Designing an antibody Fv against a BrnT family toxin

How can one binder suit a surface that is both oily and charged? This site on a bacterial BrnT family toxin mixes hydrophobic side chains with acidic ones and includes a proline-containing tail. Covering the nonpolar parts can pay, but taking water away from the charges beside them has a cost. All structures and binding changes here come from a computational model that evaluates predicted interfaces; none is measured.

Target sequence: MRVAIIWDPAKNDANVRKHGVSFEEAQALFASGEDYLELFDDAHSDTEDRFIAIGPIARGLVLVVWTEWEDEVVRIISARWATPFERTLYINHPEGKP

Starting design: VH: EVQLVQSGAEVKKPGASVKVSCKASGYTITDYYVHWVRQAPGQGLEWIGYIWPRYGITTYRRKFQGRVTMTADTSTSTVYMELSSLRSEDTAVYYCARSYYYRGTIIMDYWGQGTLVTVSS VL: DVQVTQSPSSLSASVGDRVTITCRSSQSTGLLTPFDRLSWYLHKPGKAPQLLIYEASTRASGVPDRFSGSGSGTDFTLTISSLQPEDFATYYCQQQHFVPLTFGQGTKVEIK

Folding the sequences together gives this model.
């Protein structure tokens, strides 16, 4: 599945320095077709809704903070490796077969 | 057999609060999400939010932020939704529904019978 | 928020008729997954909603063959090939691409 994904290049550079994962790498979470855990980030104070996705990419389990952009586009805001607790959330998220 | 049984109908005055319960049986409540959906008279279905009972993690639709609280008591297999500062527009049938993921799709397969909340002066 | 619009809002039909209901999402429901995250529900007064279709075209367990879903991206259709007495109800589509999980406004299918 192809997903239209954008980001601020300066934020990407800062994210690599701080967390060791690029948005180029993190976007694979959305394109892989594998399940990821979605959570809504209701702690933000602006008019923009923020979402959390936790799931696998090649090098490990990432947490990606993202928002919807005006016309069906994902904008990545930050990305980092999942903590042990966040891995537990991902492992235990409700899955099944209909 | 999976069942979600909700508390009975409520009549409230504007400004009051209501707390609706949703008791699950036939499955382990911590393995599923529970959503709340309402239907006002003559209107369609409106999603309110959901809770993950295992961790108490919630997500609410923005219009309900600050007025809705969802909680779970895993020892009684019961989820609650409390709506405060009630207005006449909150008159609706409130449904709970469990869900899980299947390869990225949310499956809301079992629903409670609904709870009528009437807000009238 | 993703807006979801159904058409028509209501219709009258007889047993045996072919019924078609459309659903349009303001955003693609397949951007983040390999399948369109669009479900259809049946709702009768006094009853809980019942899941009919998920992933745009997959019938839920126990749903009769006369119900079919089609479409992708932003445009979807629910078809009832031969309407039965128990099918008089209100039908809702729901997008599950982004929170909030929005429903269409509903399509009421009435007898006659």

Numbering runs sequentially along each chain, without an antibody numbering scheme. Binder residues are marked VH or VL, and unmarked residues belong to the target. Each variant is built on and compared with the running best, initially the starting design.

1. Problem: Are Y to H at VH position 100 and L to W at VL position 32 worth making? Solution: Probably not; binding is predicted to fall sharply. VH Y100 lies along the tail from P94 to K97, and VL L32 sits against V3, F30, W66 and V74. The variant cannot be placed reliably on the target, so there are no new contacts to explain the loss.

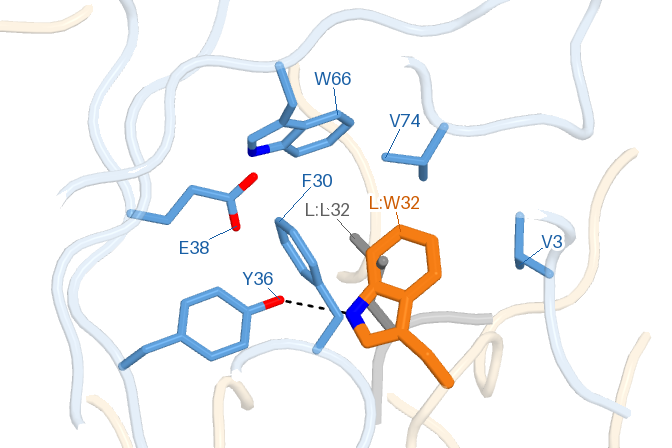
L to W at VL position 32, with the old side chain gray, the new one orange, and target residues including F30, W66 and V74 blue. The close-ups each come from a single predicted structure, whose polar contacts are dashed; only those that persist from model to model count as bonds in the text.

2. Problem: What happens to affinity with G to V at VH position 104 and H to R at VL position 97? Solution: Predicted affinity rises. VH V104 trades glycine's backbone hydrogen bond to D35 for packing against Y36. VL H97 only grazes E38, whereas the arginine forms a salt bridge with E68. Either mutation could be responsible, and both enter the running best.

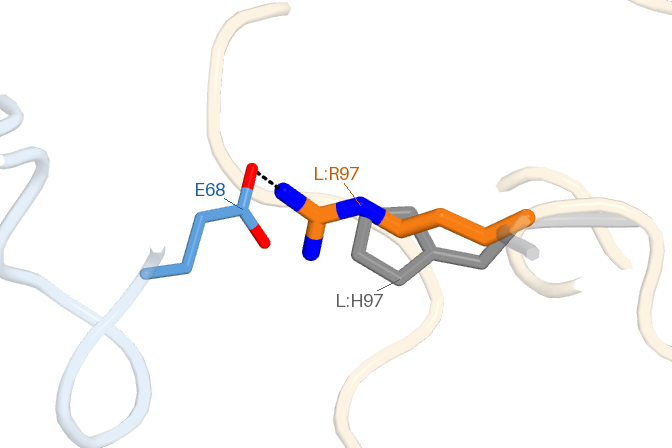
H to R at VL position 97 beside target E68, with the old binder laid onto the new pose.

3. Problem: Does the variant with Y to W at VH position 55 and R to Y at VL position 97 hold on more tightly? Solution: Seemingly not; its modelled grip loosens greatly. VH W55 still meets F85 and L89 and adds T88, but lacks tyrosine's hydrogen bond to N92. VL Y97 gives up the E68 salt bridge, and the pose shifts. Extra ring surface appears a poor exchange for these polar contacts.

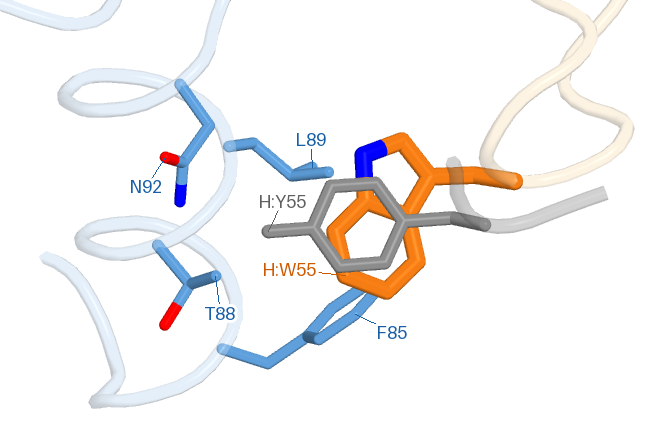
Y to W at VH position 55, with target F85, T88, L89 and N92.

4. Problem: Can you tell whether T to P at VL position 33 and P to R at VL position 100 improve affinity? Solution: Yes, computed affinity improves, and both join the running best. Neither residue at VL position 33 makes a lasting contact, but VL R100 gains a salt bridge to D49. The pose shifts, and VH R62 also pairs with D49. Charge pairing is a plausible cause, though the new proline may help by shaping its loop.

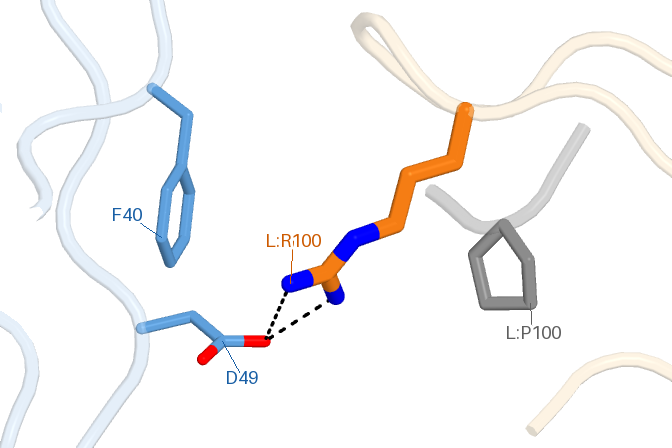
P to R at VL position 100 near target F40 and D49, with the old binder laid onto the new pose.

5. Problem: Would Y to R at VH position 33 and R to G at VL position 100 be a gain or a loss? Solution: A predicted loss. VH R33 touches P94 as the tyrosine does, while VL G100 has no side chain to reach D49. The missing salt bridge may be the cost, although replacing a ring with a charge beside P94 could also hurt.

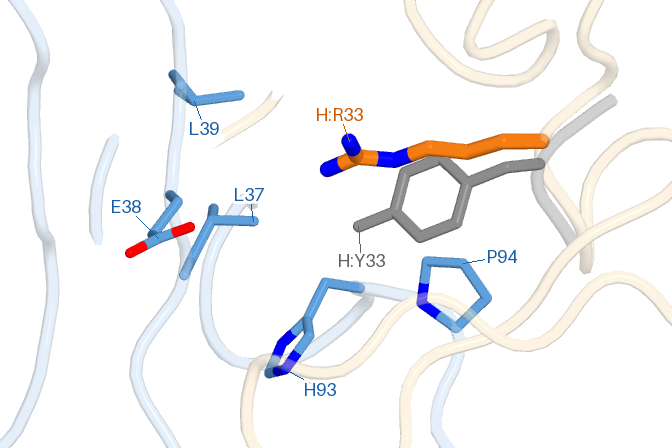
Y to R at VH position 33, with target L37, L39 and P94.

6. Problem: Is it worth trying Y to W at VH position 33 and V to T at VL position 99? Solution: Not for binding; no real change is expected. The larger VH W33 keeps P94 and reaches L37 and L39. VL T99 keeps valine's contacts with E38 and L39 but loses F51. The effects may cancel, or both may be small. The running best stands.

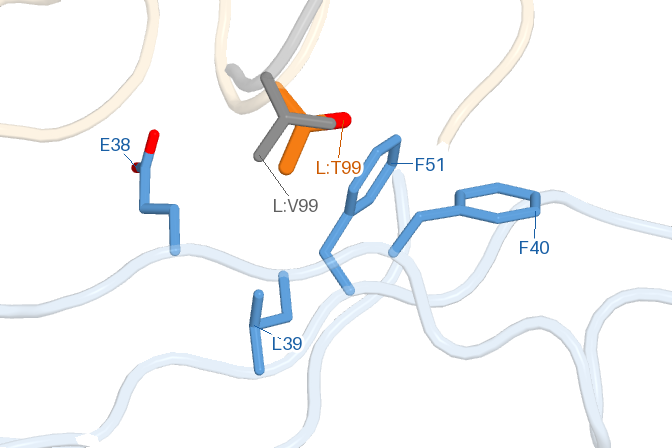
V to T at VL position 99, with target E38, L39, F40 and F51.

7. Problem: How does affinity respond to Y to Q at VH position 55, Y to W at VH position 100 and G to V at VL position 30? Solution: It is predicted to fall. VH Q55 loses the hydrogen bond to N92, VH W100 loses E95, and nearby VH Y102 leaves K97 and P98. VL position 30 only brushes V3 either way, so suspicion falls on the VH mutations.

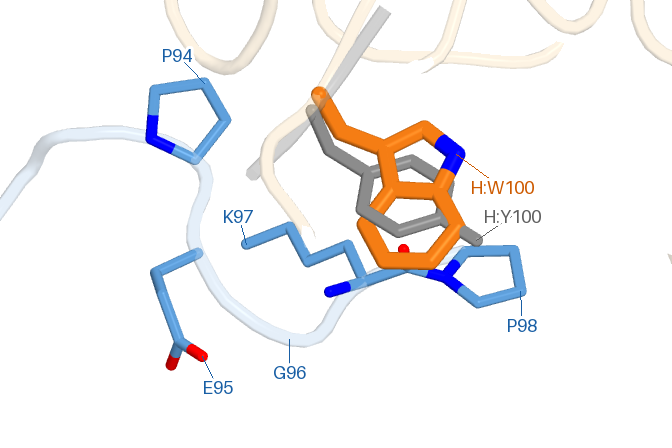
Y to W at VH position 100, with target P94 through P98.

8. Problem: Do Y to W at VH position 33, L to F at VL position 31 and V to T at VL position 99 tighten the hold? Solution: Seemingly yes; predicted binding improves, and all three enter the running best. VH W33 again adds L37 and L39, while VL T99 now keeps F51 and adds F40. VL F31 rests on E72 instead of V3, F30 and V74, and neighbouring VL L32 gains W66 and V74. Only the phenylalanine distinguishes this from variant 6, so it appears to tip the balance in this combination, perhaps by rearranging its loop.

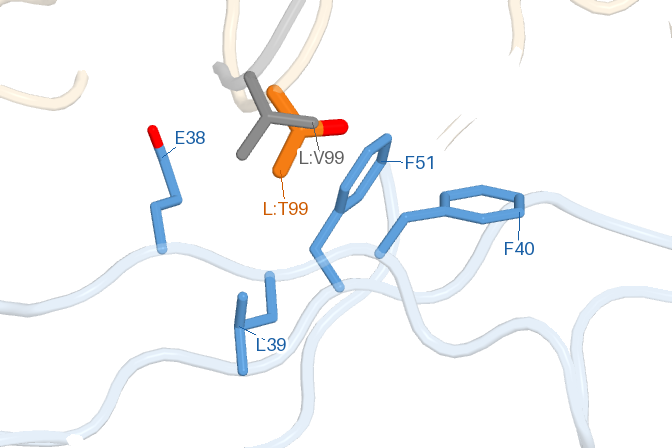
V to T at VL position 99, among target E38, L39, F40 and F51.

9. Problem: Would you say that R to K at VH position 54 and Y to G at VH position 55 improve affinity? Solution: No, computed affinity drops steeply. VH K54 exchanges contact with N92 for F85 and a hydrogen bond to T88. VH G55 loses tyrosine's packing on F85 and L89 and its hydrogen bond to N92. The lysine apparently cannot make up for the missing tyrosine on this helix.

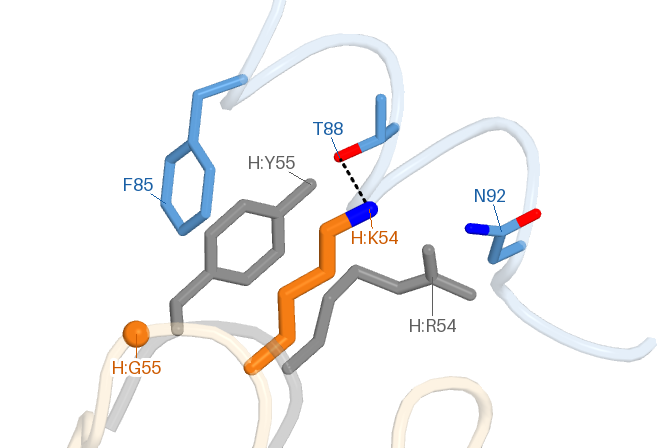
R to K at VH position 54 and Y to G at VH position 55 near target F85, T88 and N92, with the old binder superimposed.

10. Problem: Are Y to T at VH position 32, L to I at VL position 32 and P to Q at VL position 34 a gain or a loss? Solution: Neither, by prediction. VH position 32 and VL position 34 remain marginal contacts. VL I32 largely withdraws from leucine's patch of I5, F30, W66 and V74, but VL F31 moves onto I5 and F30, perhaps partly compensating. The running best is unchanged.

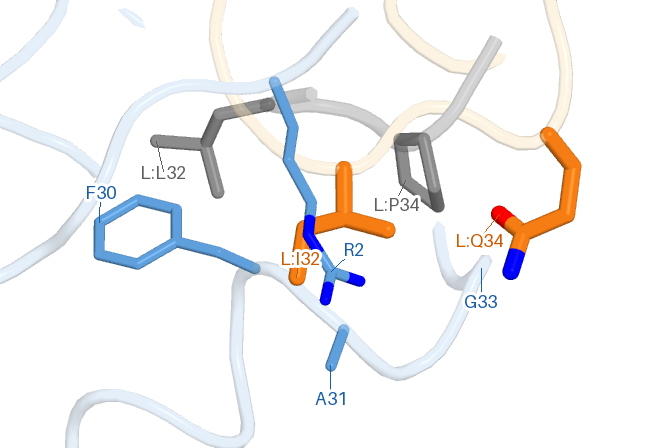
L to I at VL position 32 and P to Q at VL position 34 near target R2, F30, A31 and G33, with the old binder superimposed.

11. Problem: Are I to R at VH position 107 and R to N at VL position 100 worthwhile? Solution: Probably not; binding is expected to fall. VH I107 rests against P98, which the arginine merely skims. Short, neutral VL N100 loses the salt bridge to D49. This echoes variant 5, though poorer packing on the tail may share the blame.

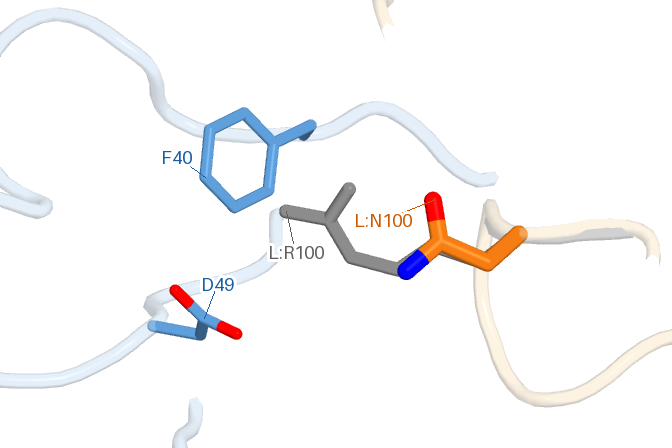
R to N at VL position 100, with target F40 and D49.

12. Problem: What becomes of affinity with Y to R at VH position 101 and R to W at VH position 103? Solution: Modelled affinity falls a long way. VH R101 keeps the backbone hydrogen bonds to P94 and G96 but swaps L37 packing for a hydrogen bond to the Y36 backbone. VH position 103, previously almost free, now presses on G33 and E34. Some packing on D35, L39 and F40 disappears elsewhere, but the contacts do not clearly explain so large a loss.

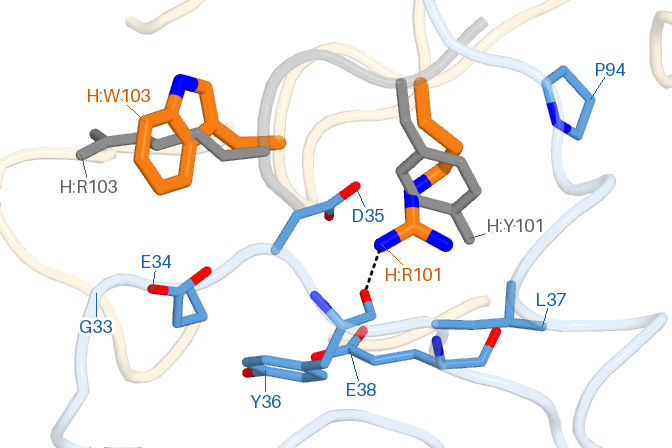
Y to R at VH position 101 and R to W at VH position 103, with target G33 through E38 and P94.

13. Problem: Is the grip tighter with G to D at VL position 30, F to N at VL position 31 and S to F at VL position 61? Solution: Seemingly not; the predicted grip stays similar. VL D30 and VL N31 only graze the target's N-terminus, and the ring contact with E72 goes. VL F61 gains a backbone hydrogen bond with P98. These peripheral changes may balance out, and none is kept.

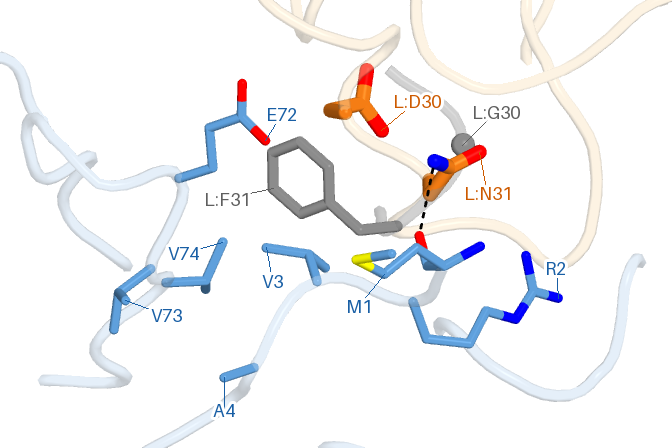
G to D at VL position 30 and F to N at VL position 31, with target R2, V3 and E72.

14. Problem: Can you say whether L to A at VL position 32 and R to M at VL position 37 improve affinity? Solution: No, predicted affinity drops heavily. VL A32 loses the hydrophobic patch around F30 and W66, and neutral VL M37 loses the salt bridge to E38. VL F31 moves onto the patch much as in variant 10, so the smaller side chain, the lost charge or both may account for the difference.

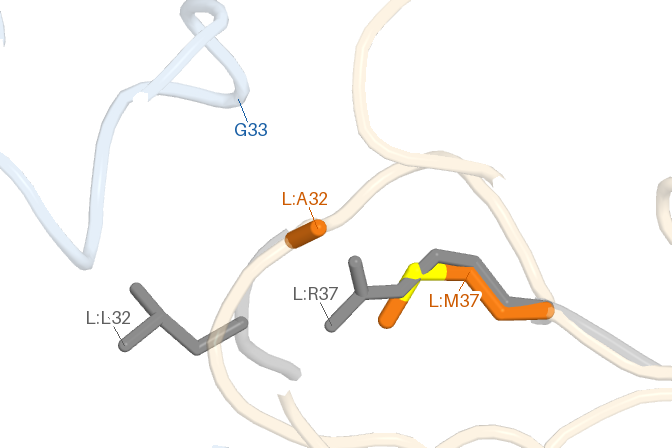
L to A at VL position 32 and R to M at VL position 37, with target G33 and the old binder superimposed.

15. Problem: Would binding gain or lose from R to H at VH position 103 and S to K at VL position 28? Solution: It is predicted to lose. VH H103 turns a faint contact with D35 into a backbone hydrogen bond. VL K28 forms a salt bridge with E72 but gives up serine's hydrogen bonds to D71 and E72. A small hydroxyl side chain may suit this acidic turn better than a long, flexible cation.

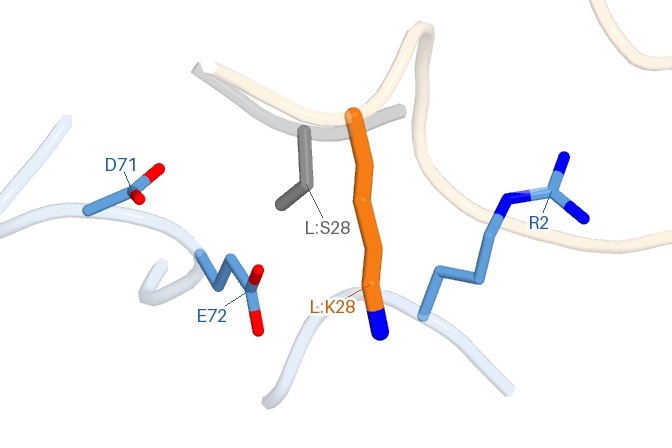
S to K at VL position 28, with target R2, D71 and E72.

16. Problem: Is there value in Y to S at VH position 101 and R to H at VL position 97? Solution: Not for binding; little change is expected, and neither is kept. VH S101 loses packing on L37 and H93 but bonds to D35 and retains the backbone pairing with P94 and G96. VL H97 replaces salt bridges to E68 and D71 with a hydrogen bond to E68. The new polar contacts may be adequate substitutes.

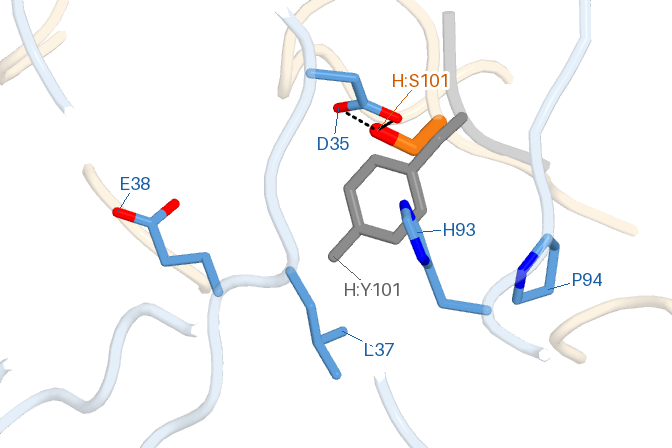
Y to S at VH position 101, with target D35, L37, H93 and P94.

17. Problem: What do Y to F at VH position 100 and S to T at VL position 28 do to affinity? Solution: Computed affinity holds steady. VH F100 covers P94 through P98 as tyrosine does, suggesting that the hydroxyl is dispensable. VL T28 loses D71 but touches M1 and still hydrogen-bonds to E72. The running best stays in place.

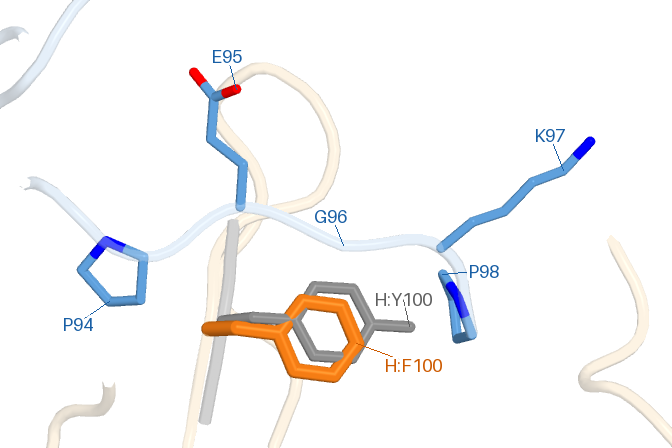
Y to F at VH position 100, with target P94 through P98.

18. Problem: Does the variant with S to N at VH position 99 and L to Y at VL position 32 hold more tightly? Solution: Seemingly not; its modelled grip loosens. VH position 99 hardly reaches P94 either way, although adjacent VH Y100 loses P94 and E95. VL Y32 leaves the hydrophobic patch for R2, perhaps because its ring fits poorly. Either disturbance could contribute.

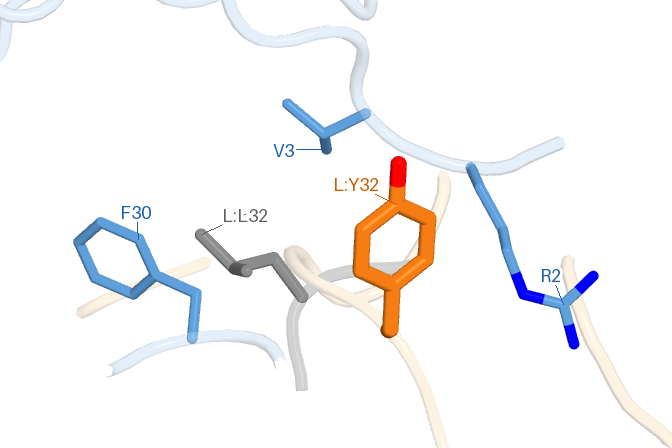
L to Y at VL position 32 near target R2, V3 and F30, with the old binder superimposed.

The overall best is variant 8, which also carries the mutations of variants 2 and 4. Its interface is confidently modelled, and it is predicted to bind far better than the starting design.

Final design: VH: EVQLVQSGAEVKKPGASVKVSCKASGYTITDYWVHWVRQAPGQGLEWIGYIWPRYGITTYRRKFQGRVTMTADTSTSTVYMELSSLRSEDTAVYYCARSYYYRVTIIMDYWGQGTLVTVSS VL: DVQVTQSPSSLSASVGDRVTITCRSSQSTGFLPPFDRLSWYLHKPGKAPQLLIYEASTRASGVPDRFSGSGSGTDFTLTISSLQPEDFATYYCQQQRFTRLTFGQGTKVEIK

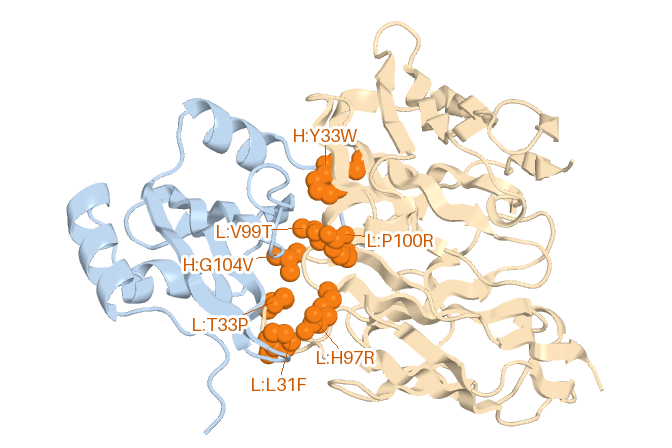
The final complex, with the target pale blue, the binder pale orange and side chains that differ from the start as orange spheres.

So what does this target want? Because the mutations come in groups, the lessons for single positions are inferences. On the nonpolar surfaces, the predictions favor side chains of the right size. VH W33 and VH W52 cover the region around L37, and tyrosine at VH position 55 combines helix packing with a hydrogen bond to N92. The tail accepts tyrosine or phenylalanine at VH position 100 and pairs with the backbone of VH position 101. On VL, F98 and T99 cover the strands, while leucine at position 32 fits the patch around target F30, with isoleucine tolerated.

For the acidic residues, the predictions favor arginine at VL position 100 facing D49 and at VL position 37 facing E38, arginine or possibly histidine at VL position 97 facing E68, and serine or threonine at VL position 28 beside E72. They argue against replacing VH Y55, putting alanine or a bulky aromatic at VL position 32, or removing the salt bridges to D49 and E38. They also discourage adding positive charge indiscriminately: variants with a new cation at VH position 33, 101 or 107, or at VL position 28, are all predicted to bind less well.